The target is the ribonuclease P protein component of Candidatus Ornithobacterium hominis.

Target sequence: MKHKFPKKEKLIHKKRFDFLFSEGKSLKSYPIQAIYLSLEMPCFADFQASNHSEVAFAVPKRHFKKAVDRNKIKRRMREAFRLNKRKLKGNFIIIFIYKSRSYSDYIMVEKSIIHLLEEINEKALS

Starting nanobody, numbered sequentially along the chain: QVQLQESGGGVVGPGGSLRLACAFSGRESDGQMNAWFRQTPGEERDFVAAILGDVDFNSYGDFVEGRFTITRDNAKNTVNLQMNFLKPEDTADYYCAARSLYDDGKRTVYWGQGTQVTVSS

Modelled complex:
């Protein structure tokens, strides 16, 4: 029988999401917006610490009706993050949201991701 | 400002279903993260579900156990919570909430007035 995930640990994990909703900060770098929260906040002190950031990528259905188009954009953002995630200083929860109605080439997506990661670092140190 | 108006609460027997709706009005409709919370007397608000505007991104509290579904209806500008297989433990005031994704670093959350759900033994 598979080991079940303990209820207390699930509650703590979902509390991270609650705090992202209520306490998360927002940054913009066209064509992408980030909503983020540091995993080092005191409210996470009793949780078994994650050694990595938790990220999600979102593309509005209103801007792109076809799922294949949304997945293509998500894949570009995910690759840009993967290649640049070591620039991030600390562990965060981040949602990256593509805000443009037009496709952007990979270079533009990557520049935006890099800029957002640098801004997250700067504001987290203050 | 964003205004939130909840509806659909009521009394239901165990195993029953209810559908809550939260209507949004105001300046921001396509750039919101929307959520449902619930509260029983003497306790803090407990997370039920969240949805990120009109994207396929949602999350649920552990106690939901697959029984609830959050959706967004763009035509009606509502966020809905379908609640199935209700238990007495689900008795609470249910609040919808919204957070703008266009805030320049602000963390403003707007709350509705709540709707009571009662699951009688």
């Amino acid at each position: 029988m598979k080991h079940k995930f303990p209820k207390k640990e699930k509650l703590i994990h979902k509390k991270r999401f609650d705090f992202l909703f209520s306490e998360g900060k927002s940054l913009k770098s066209y064509p992408i917006q980030a909503i983020y929260l540091s995993l080092e906040m005191p409210c996470f002190a009793d949780f078994q610490a994650s050694n990595h950031s938790e990220v999600a990528f979102a593309v509005p259905k209103r801007h792109f009706k076809k799922a294949v188009d949304r997945n293509k954009i998500k894949r570009r953002m995910r690759e840009a993050f993967r290649l640049n995630k070591r620039k991030l200083k600390g562990n965060f929860i981040i949602i990256f949201i593509y805000k443009s109605r037009s496709y952007s080439d990979y270079i533009m997506v990557e520049k935006s991701i890099i800029h957002l990661l640098e801004e997250i670092n700067e504001k987290a140190l203050s | 400002q964003v205004q939130l108006q909840e509806s659909g609460g009521g009394v239901v027997g165990p195993g029953g279903s209810l559908r809550l709706a939260c209507a949004f009005s105001g300046r921001e409709s396509d750039g919101q993260m929307n959520a449902w919370f619930r509260q029983t007397p003497g306790e803090e608000r407990d997370f039920v579900a969240a949805i990120l505007g009109d994207v396929d991104f949602n999350s649920y509290g552990d106690f939901v156990e697959g029984r609830f579904t959050i959706t967004r209806d763009n035509a009606k500008n509502t966020v809905n919570l379908q609640m199935n297989f209700l238990k007495p433990e689900d008795t609470a005031d249910y609040y919808c909430a919204a957070r703008s994704l266009y805030d320049d670093g602000k963390r403003t959350v707007y709350w509705g007035q709540g709707t009571q759900v009662t699951v009688s033994s």

The structures and effects described here are predictions from a structural model, and none was verified by measurement.

## Design 1: D54E

In the starting binder, the first reference, D54 of CDR2 formed a salt bridge with target R62. Predicted affinity for the D54E variant stayed about the same. The longer glutamate kept that bridge and also reached target K99, but with no evident benefit, and the reference was retained.

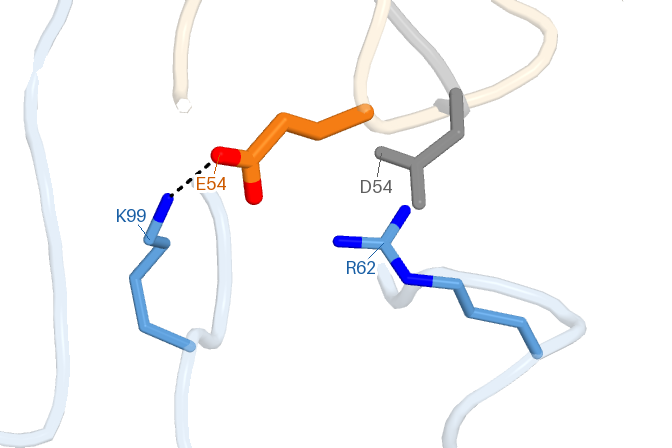
D54E beside target R62 and K99, with the old side chain in gray, the new one in orange and target residues in blue. In every panel, a dashed line is a polar contact in that particular model; a bond that most other predictions lack is treated as absent in the text.

## Design 2: L101F

L101 of CDR3 lay against target I35 and made a backbone hydrogen bond to Q33. L101F was likely an improvement, and it became the reference. The phenylalanine gave up the hydrogen bond but touched target K25 and S26 as well as I35, while binder D103 gained a salt bridge to target K28. The broad ring probably covered this patch more fully than leucine.

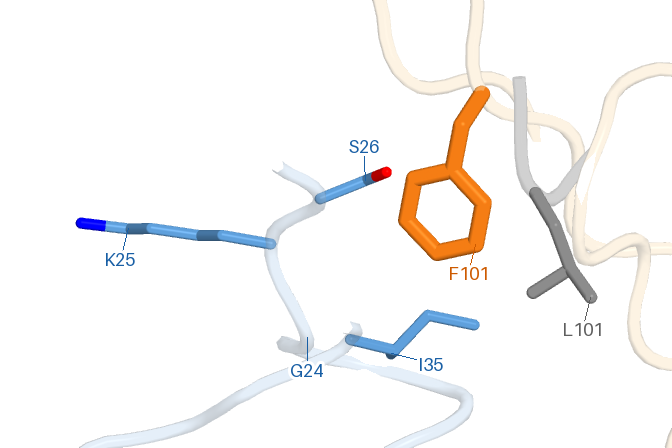
L101F with target G24, K25, S26 and I35.

## Design 3: D54E, F57M

In the reference, D54 engaged target P60, K61 and R62, and F57, also in CDR2, contacted target A56 and I95. In predicted binding, D54E with F57M was an improvement, and both were carried forward. E54 paired with target K99, and M57 lay against F17 and I95. A flexible methionine may have fitted this hydrophobic surface better than a rigid ring. D54E alone had been neutral, which pointed toward F57M, although that mutation was never tested separately.

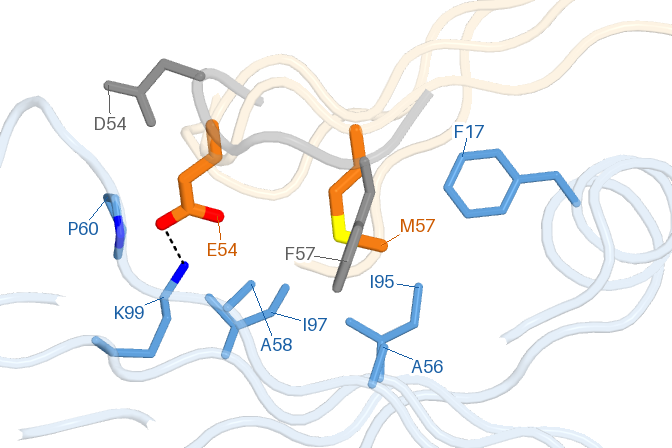
F57M and D54E near target F17, I95 and K99.

## Design 4: V55I, R99K, V109I

The binder was changed by V55I, R99K and V109I. V55 of CDR2 had touched target A58 and P60. In CDR3, R99 and V109 had flanked target F21, with R99 hydrogen bonding to the backbone of F21 and G24. What followed for predicted binding was severe impairment.

The mutations at 99 and 109 preserved these contacts, but I55 lost P60. Binder E54, M57 and R107 also parted from target K99, I95 and E23, respectively. Small changes may have combined to unsettle the interface, and the reference stood.

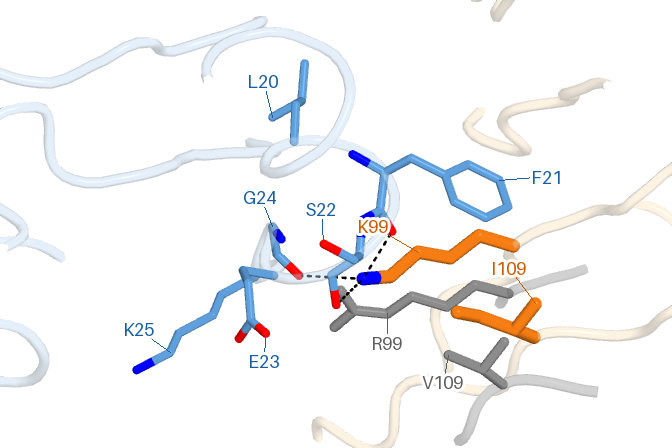
R99K and V109I beside target residues L20 through K25.

## Design 5: L52I, V55I, S100K

L52 of CDR2 touched target F17, I35 and I95, V55 touched A58 and P60, and S100 of CDR3 had no stable partner. Predicted affinity after L52I, V55I and S100K was essentially unchanged, so none was kept. I52 retained only F17, I55 exchanged P60 for I97, and binder K100 remained free. This nonpolar region apparently tolerated some rearrangement of aliphatic side chains.

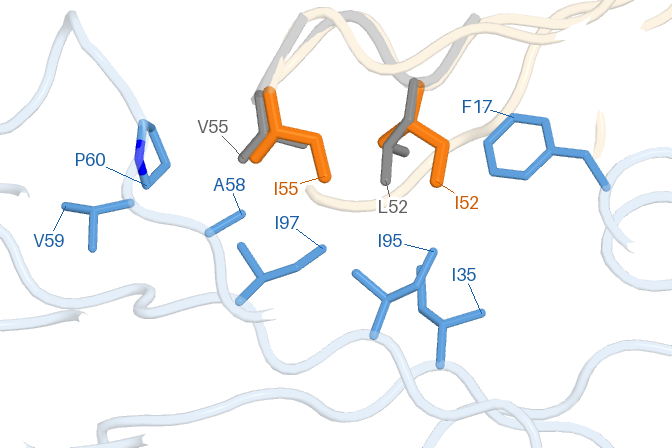
V55I and L52I near target F17, I35, A58, P60, I95 and I97.

## Design 6: R99K, G105L, V109I

R99 and V109 bordered target F21, while G105 of CDR3 made no lasting contact. Predicted affinity for the R99K, G105L, V109I variant stayed about level, leaving the reference in place. Binder K99 hydrogen bonded to the backbone of target F21, S22 and G24, I109 stayed on F21, and L105 found no partner. Lysine thus seemed an adequate hydrogen bond donor, and R99K with V109I was not invariably harmful.

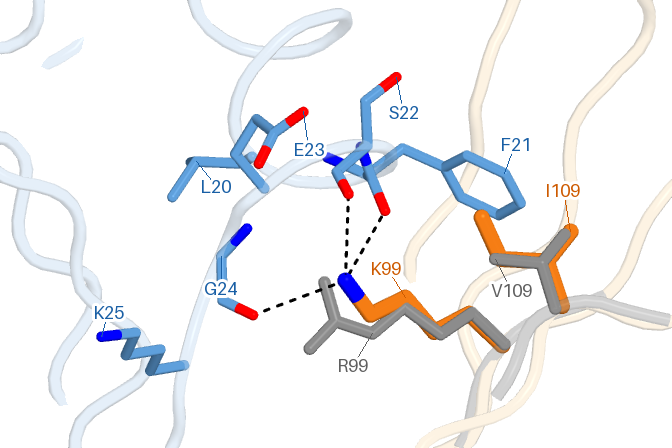
R99K and V109I with target F21, S22, G24 and their neighbors.

## Design 7: E54G, V55Y

E54 formed a salt bridge with target K99, and V55 rested on A58 and P60. The combination of E54G and V55Y was likely a setback and was dropped. G54 only grazed target K61, while Y55 spread over A58, V59, P60 and I97. The wider contact may not have repaid the lost charge pair and the flexibility that glycine gives a loop.

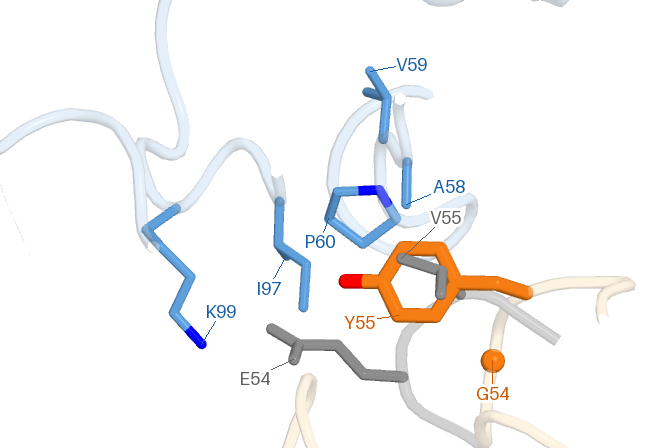
V55Y and E54G with target A58, V59, P60, I97 and K99.

## Design 8: D30E, L52Q, Y102S

D30 of CDR1 brushed target K99, L52 lay against F17, I35 and I95, and Y102 of CDR3 had no consistent contact. In predicted binding, D30E, L52Q and Y102S together were a step backward from the reference. E30 gained a salt bridge to target K28, and S102 stayed free. Q52 sat against target F17 and I97, where burying a polar amide was a plausible cost.

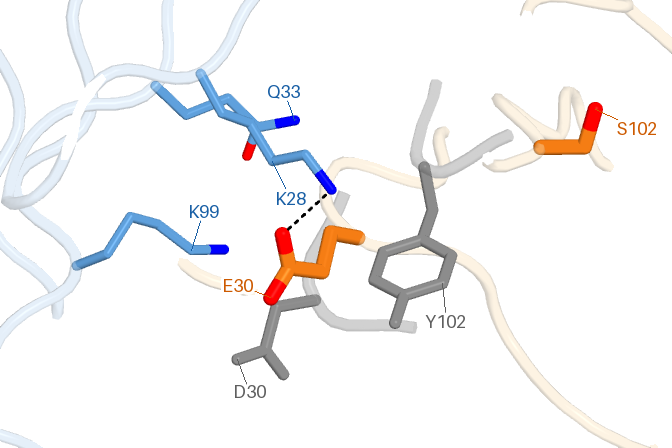
D30E and Y102S near target K28, Q33 and K99.

## Design 9: A50W, V55M, Y102D

The binder was changed by A50W, V55M and Y102D. A50 of CDR2 had touched target F17, V55 had touched A58 and P60, and Y102 had been unengaged. The predicted result was impaired binding, and the design was set aside.

W50 reached target D18, I95 and the F17 backbone, M55 added V59 and I97, and D102 paired with K28 and K99. However, binder M33 and M57 both lost F17, and E54 lost its salt bridge. The bulky tryptophan may have crowded its neighbors off F17.

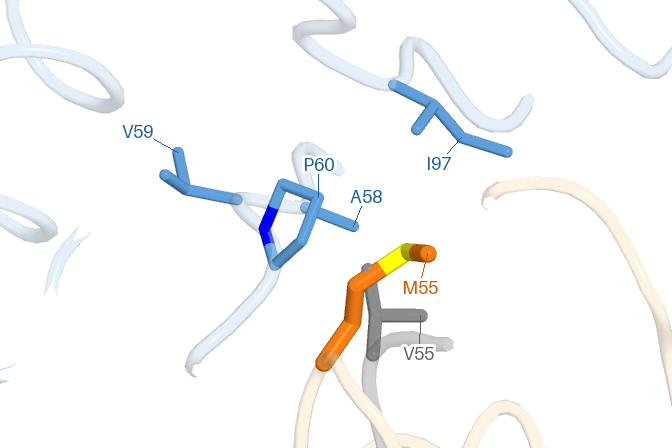
V55M with target A58, V59, P60 and I97.

## Design 10: L52R

L52 occupied the hydrophobic patch of target F17, I35 and I95. Predicted affinity after L52R was sharply reduced, and the mutation was rejected. The model could not place the binder with confidence, so its contacts were uncertain. A positive charge probably suited neither the nonpolar patch nor the basic residues nearby.

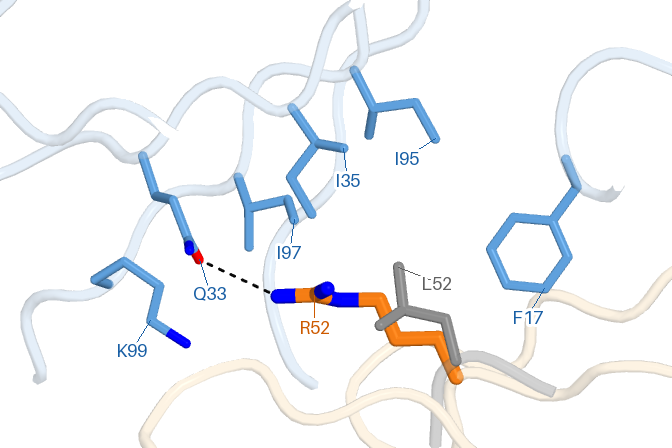
L52R near target F17, I35, I95, I97 and K99.

## Design 11: L52I, R99K, G105L

L52 contacted that same patch, R99 bonded to the target backbone at F21 and G24, and G105 was free. Predicted affinity for the L52I, R99K, G105L variant went up, and it became the reference. I52 touched only F17, binder K99 added a hydrogen bond to the backbone of target S22, and L105 had no stable partner. The lysine may have suited the carbonyls at this helix end. Yet each mutation had appeared in a neutral design, so none could take sole credit.

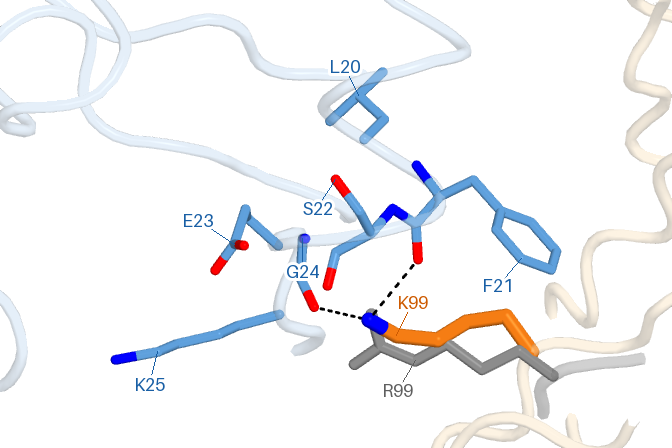
R99K beside target F21, S22, G24 and adjacent residues.

## Design 12: M33I, V55I, T108E

M33 of CDR1 touched target F17, L20 and F21, V55 touched A58 and P60, and T108 of CDR3 had no regular contact. Combining M33I, V55I and T108E was likely a major setback, and the reference was kept. The binder shifted: I33 lost F17, I55 moved to A56, A58 and I95, and D30 left target K28, Q33 and K99 for R62. E108 stayed free. The shorter, branched isoleucine perhaps could not match the reach of M33.

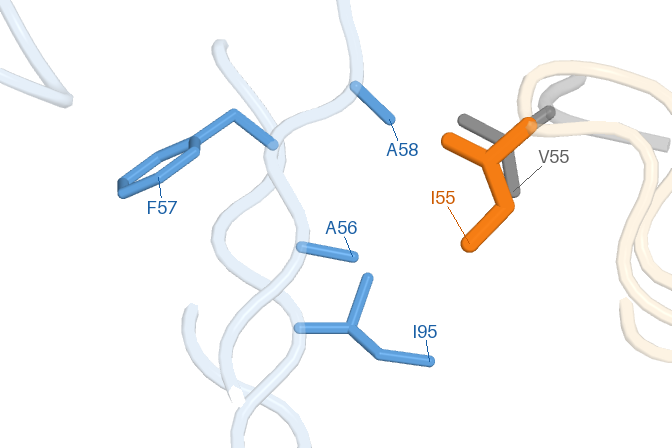
V55I with target A56, F57, A58 and I95.

## Design 13: E54D, V109I

E54 touched target P60 and paired with target K99, while V109 lay on F21. In predicted binding, E54D with V109I was a long step backward from the reference. I109 kept F21, but the shorter D54 paired with R62 instead. Glutamate's reach may have mattered more in this background. Still, the opposite exchange had been neutral in design 1, and these contacts did not explain so large a loss.

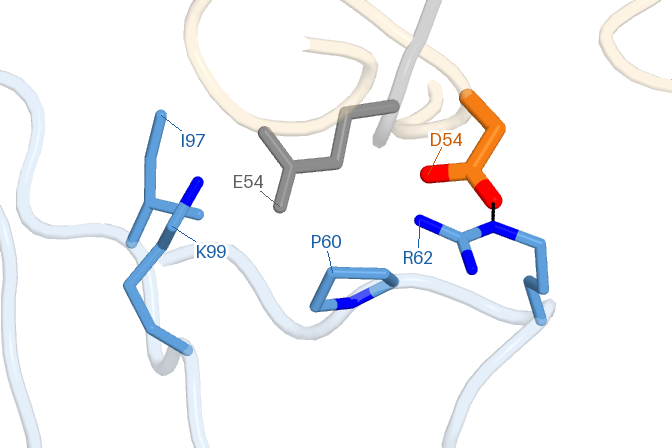
E54D with target P60, R62, I97 and K99.

## Design 14: V55I, D103P

The binder was changed by V55I and D103P. V55 had contacted target A58 and P60, and D103 of CDR3 had lacked a steady partner. Impairment of binding was predicted, and neither mutation was kept. I55 traded P60 for I97, binder D30 lost target K28 and Q33, and binder K99 lost S22. Since the same trade had been tolerated in design 5, proline may have distorted CDR3 without touching the target itself.

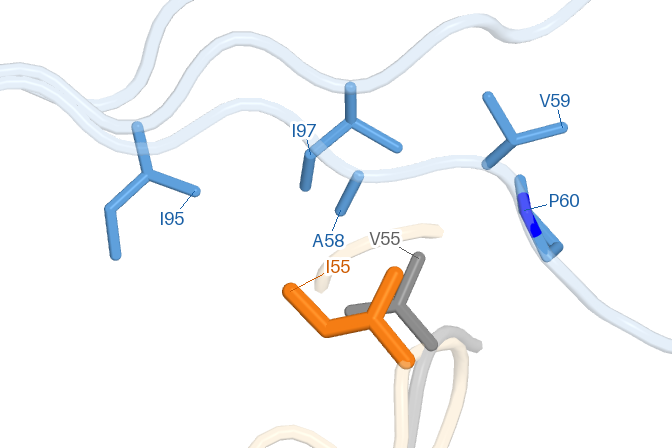
V55I among target A58, V59, P60, I95 and I97.

## Design 15: F101Y

F101 lay against target K25, S26 and I35. Predicted affinity after F101Y was reduced, so phenylalanine stayed. Tyrosine kept the same partners, although binder M33 lost target L20. The added hydroxyl may have been partly buried without a hydrogen bond to compensate.

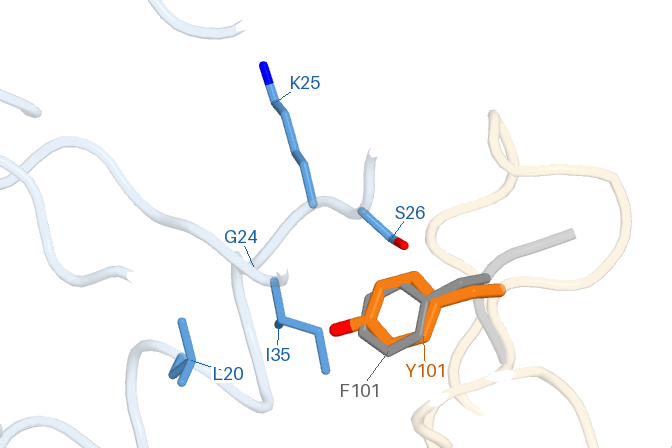
F101Y with target L20, G24, K25, S26 and I35.

## Design 16: M33Q, F101I

M33 spanned target F17, L20 and F21, and F101 covered K25, S26 and I35. Predicted affinity for the M33Q, F101I variant fell steeply, and it was discarded. The binder adopted a different pose, in which Q33 of the binder hydrogen bonded to the target L20 backbone but lost F17, and I101 touched only I97. Changing both hydrophobic anchors probably left too little to hold the original orientation.

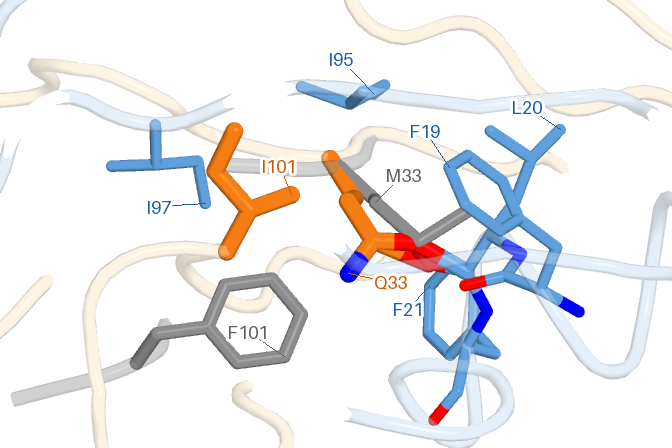
M33Q and F101I near target L20, F21, I95 and I97.

## Design 17: D30Y, G31Q, M57S

D30 formed salt bridges with target K28 and K99, neighboring G31 skimmed Q33, I35, I97 and K99, and M57 touched F17 and I95. The set of D30Y, G31Q and M57S was likely a severe setback, and the reference remained. Y30 lay against target R62, Q31 found no stable partner, S57 lost I95, and E54 lost its salt bridge. Both charge pairing and hydrophobic burial appeared to suffer, though their shares could not be separated.

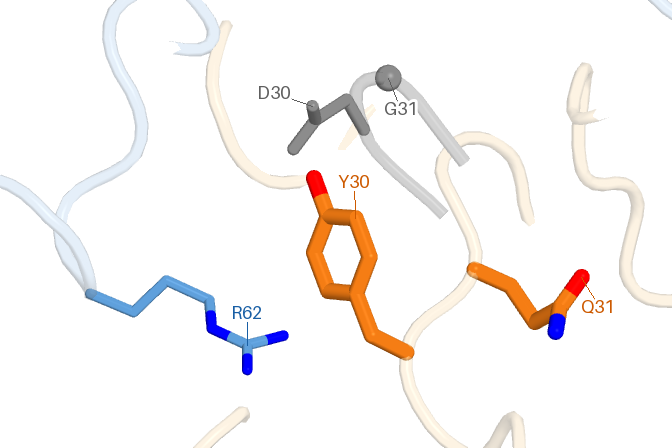
D30Y and G31Q with target R62.

## Design 18: A35M, I52L

A35 of CDR1 touched target F21, and I52 touched F17. In predicted binding, A35M with I52L was a large step backward from the reference. The binder shifted, with M35 on F21 and L52 on F21, I95 and I97, while binder F37 and A97 lost F21 and E54 lost target K99. Leucine had served at 52 in earlier references, so the likelier cause was methionine filling the space that F21 needed.

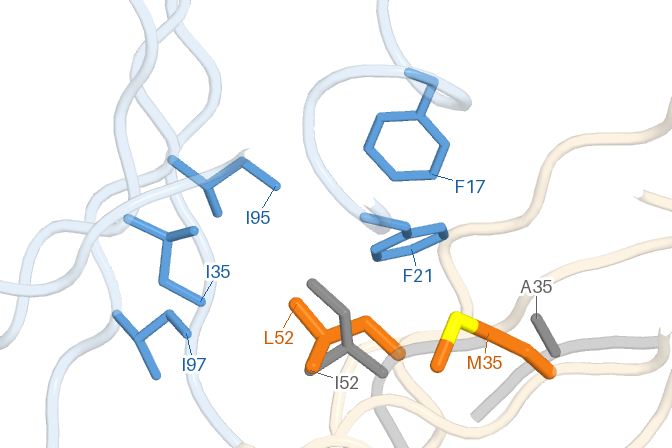
I52L and A35M with target F17, F21, I35, I95 and I97.

## What the target wants from a binder

The best design overall was design 11, carrying L52I, D54E, F57M, R99K, L101F and G105L. It was predicted to bind far better than the starting nanobody, with a confidently modelled interface.

Final sequence: QVQLQESGGGVVGPGGSLRLACAFSGRESDGQMNAWFRQTPGEERDFVAAIIGEVDMNSYGDFVEGRFTITRDNAKNTVNLQMNFLKPEDTADYYCAAKSFYDDLKRTVYWGQGTQVTVSS

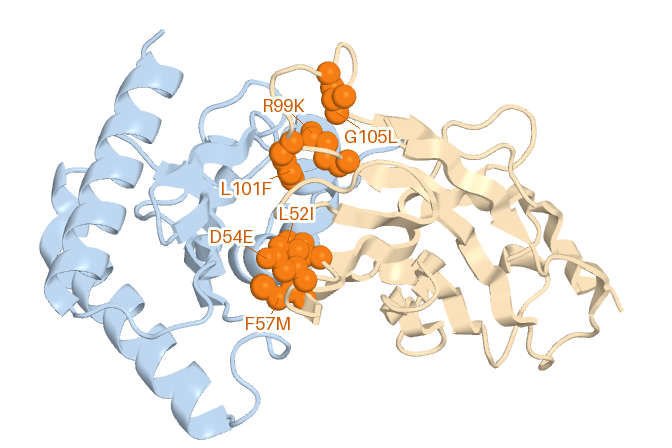
The final complex, with the target in pale blue, the binder in pale orange and side chains that differ from the start as orange spheres.

The predictions favored a close hydrophobic fit around two target helix residues. F21 was enclosed by binder M33, A35, F37, A97, K99 and V109, and F17 by M33, A50, I52, M57 and S59. The favored designs had small residues at 35 and 50, methionine at 33 and 57, an aliphatic residue at 52, and valine at 55 against target A58 and P60. Phenylalanine at 101 was preferred to both leucine and tyrosine.

Around this core, the predictions favored acidic D30 and E54 facing the target's lysines, with D30 reaching K28 and both reaching K99. At binder position 99, they favored a hydrogen bond donor, lysine in the best design, facing the backbone of target F21, S22 and G24.

The clearest things to avoid were arginine at 52 and tyrosine at 101. Bulk at 35 or 50, polar residues at 33, 52 or 57, proline at 103, and loss of the acid at 30 or 54 were also disfavored, though only in combination with other mutations. Added contacts often failed to improve predicted binding when existing ones were lost.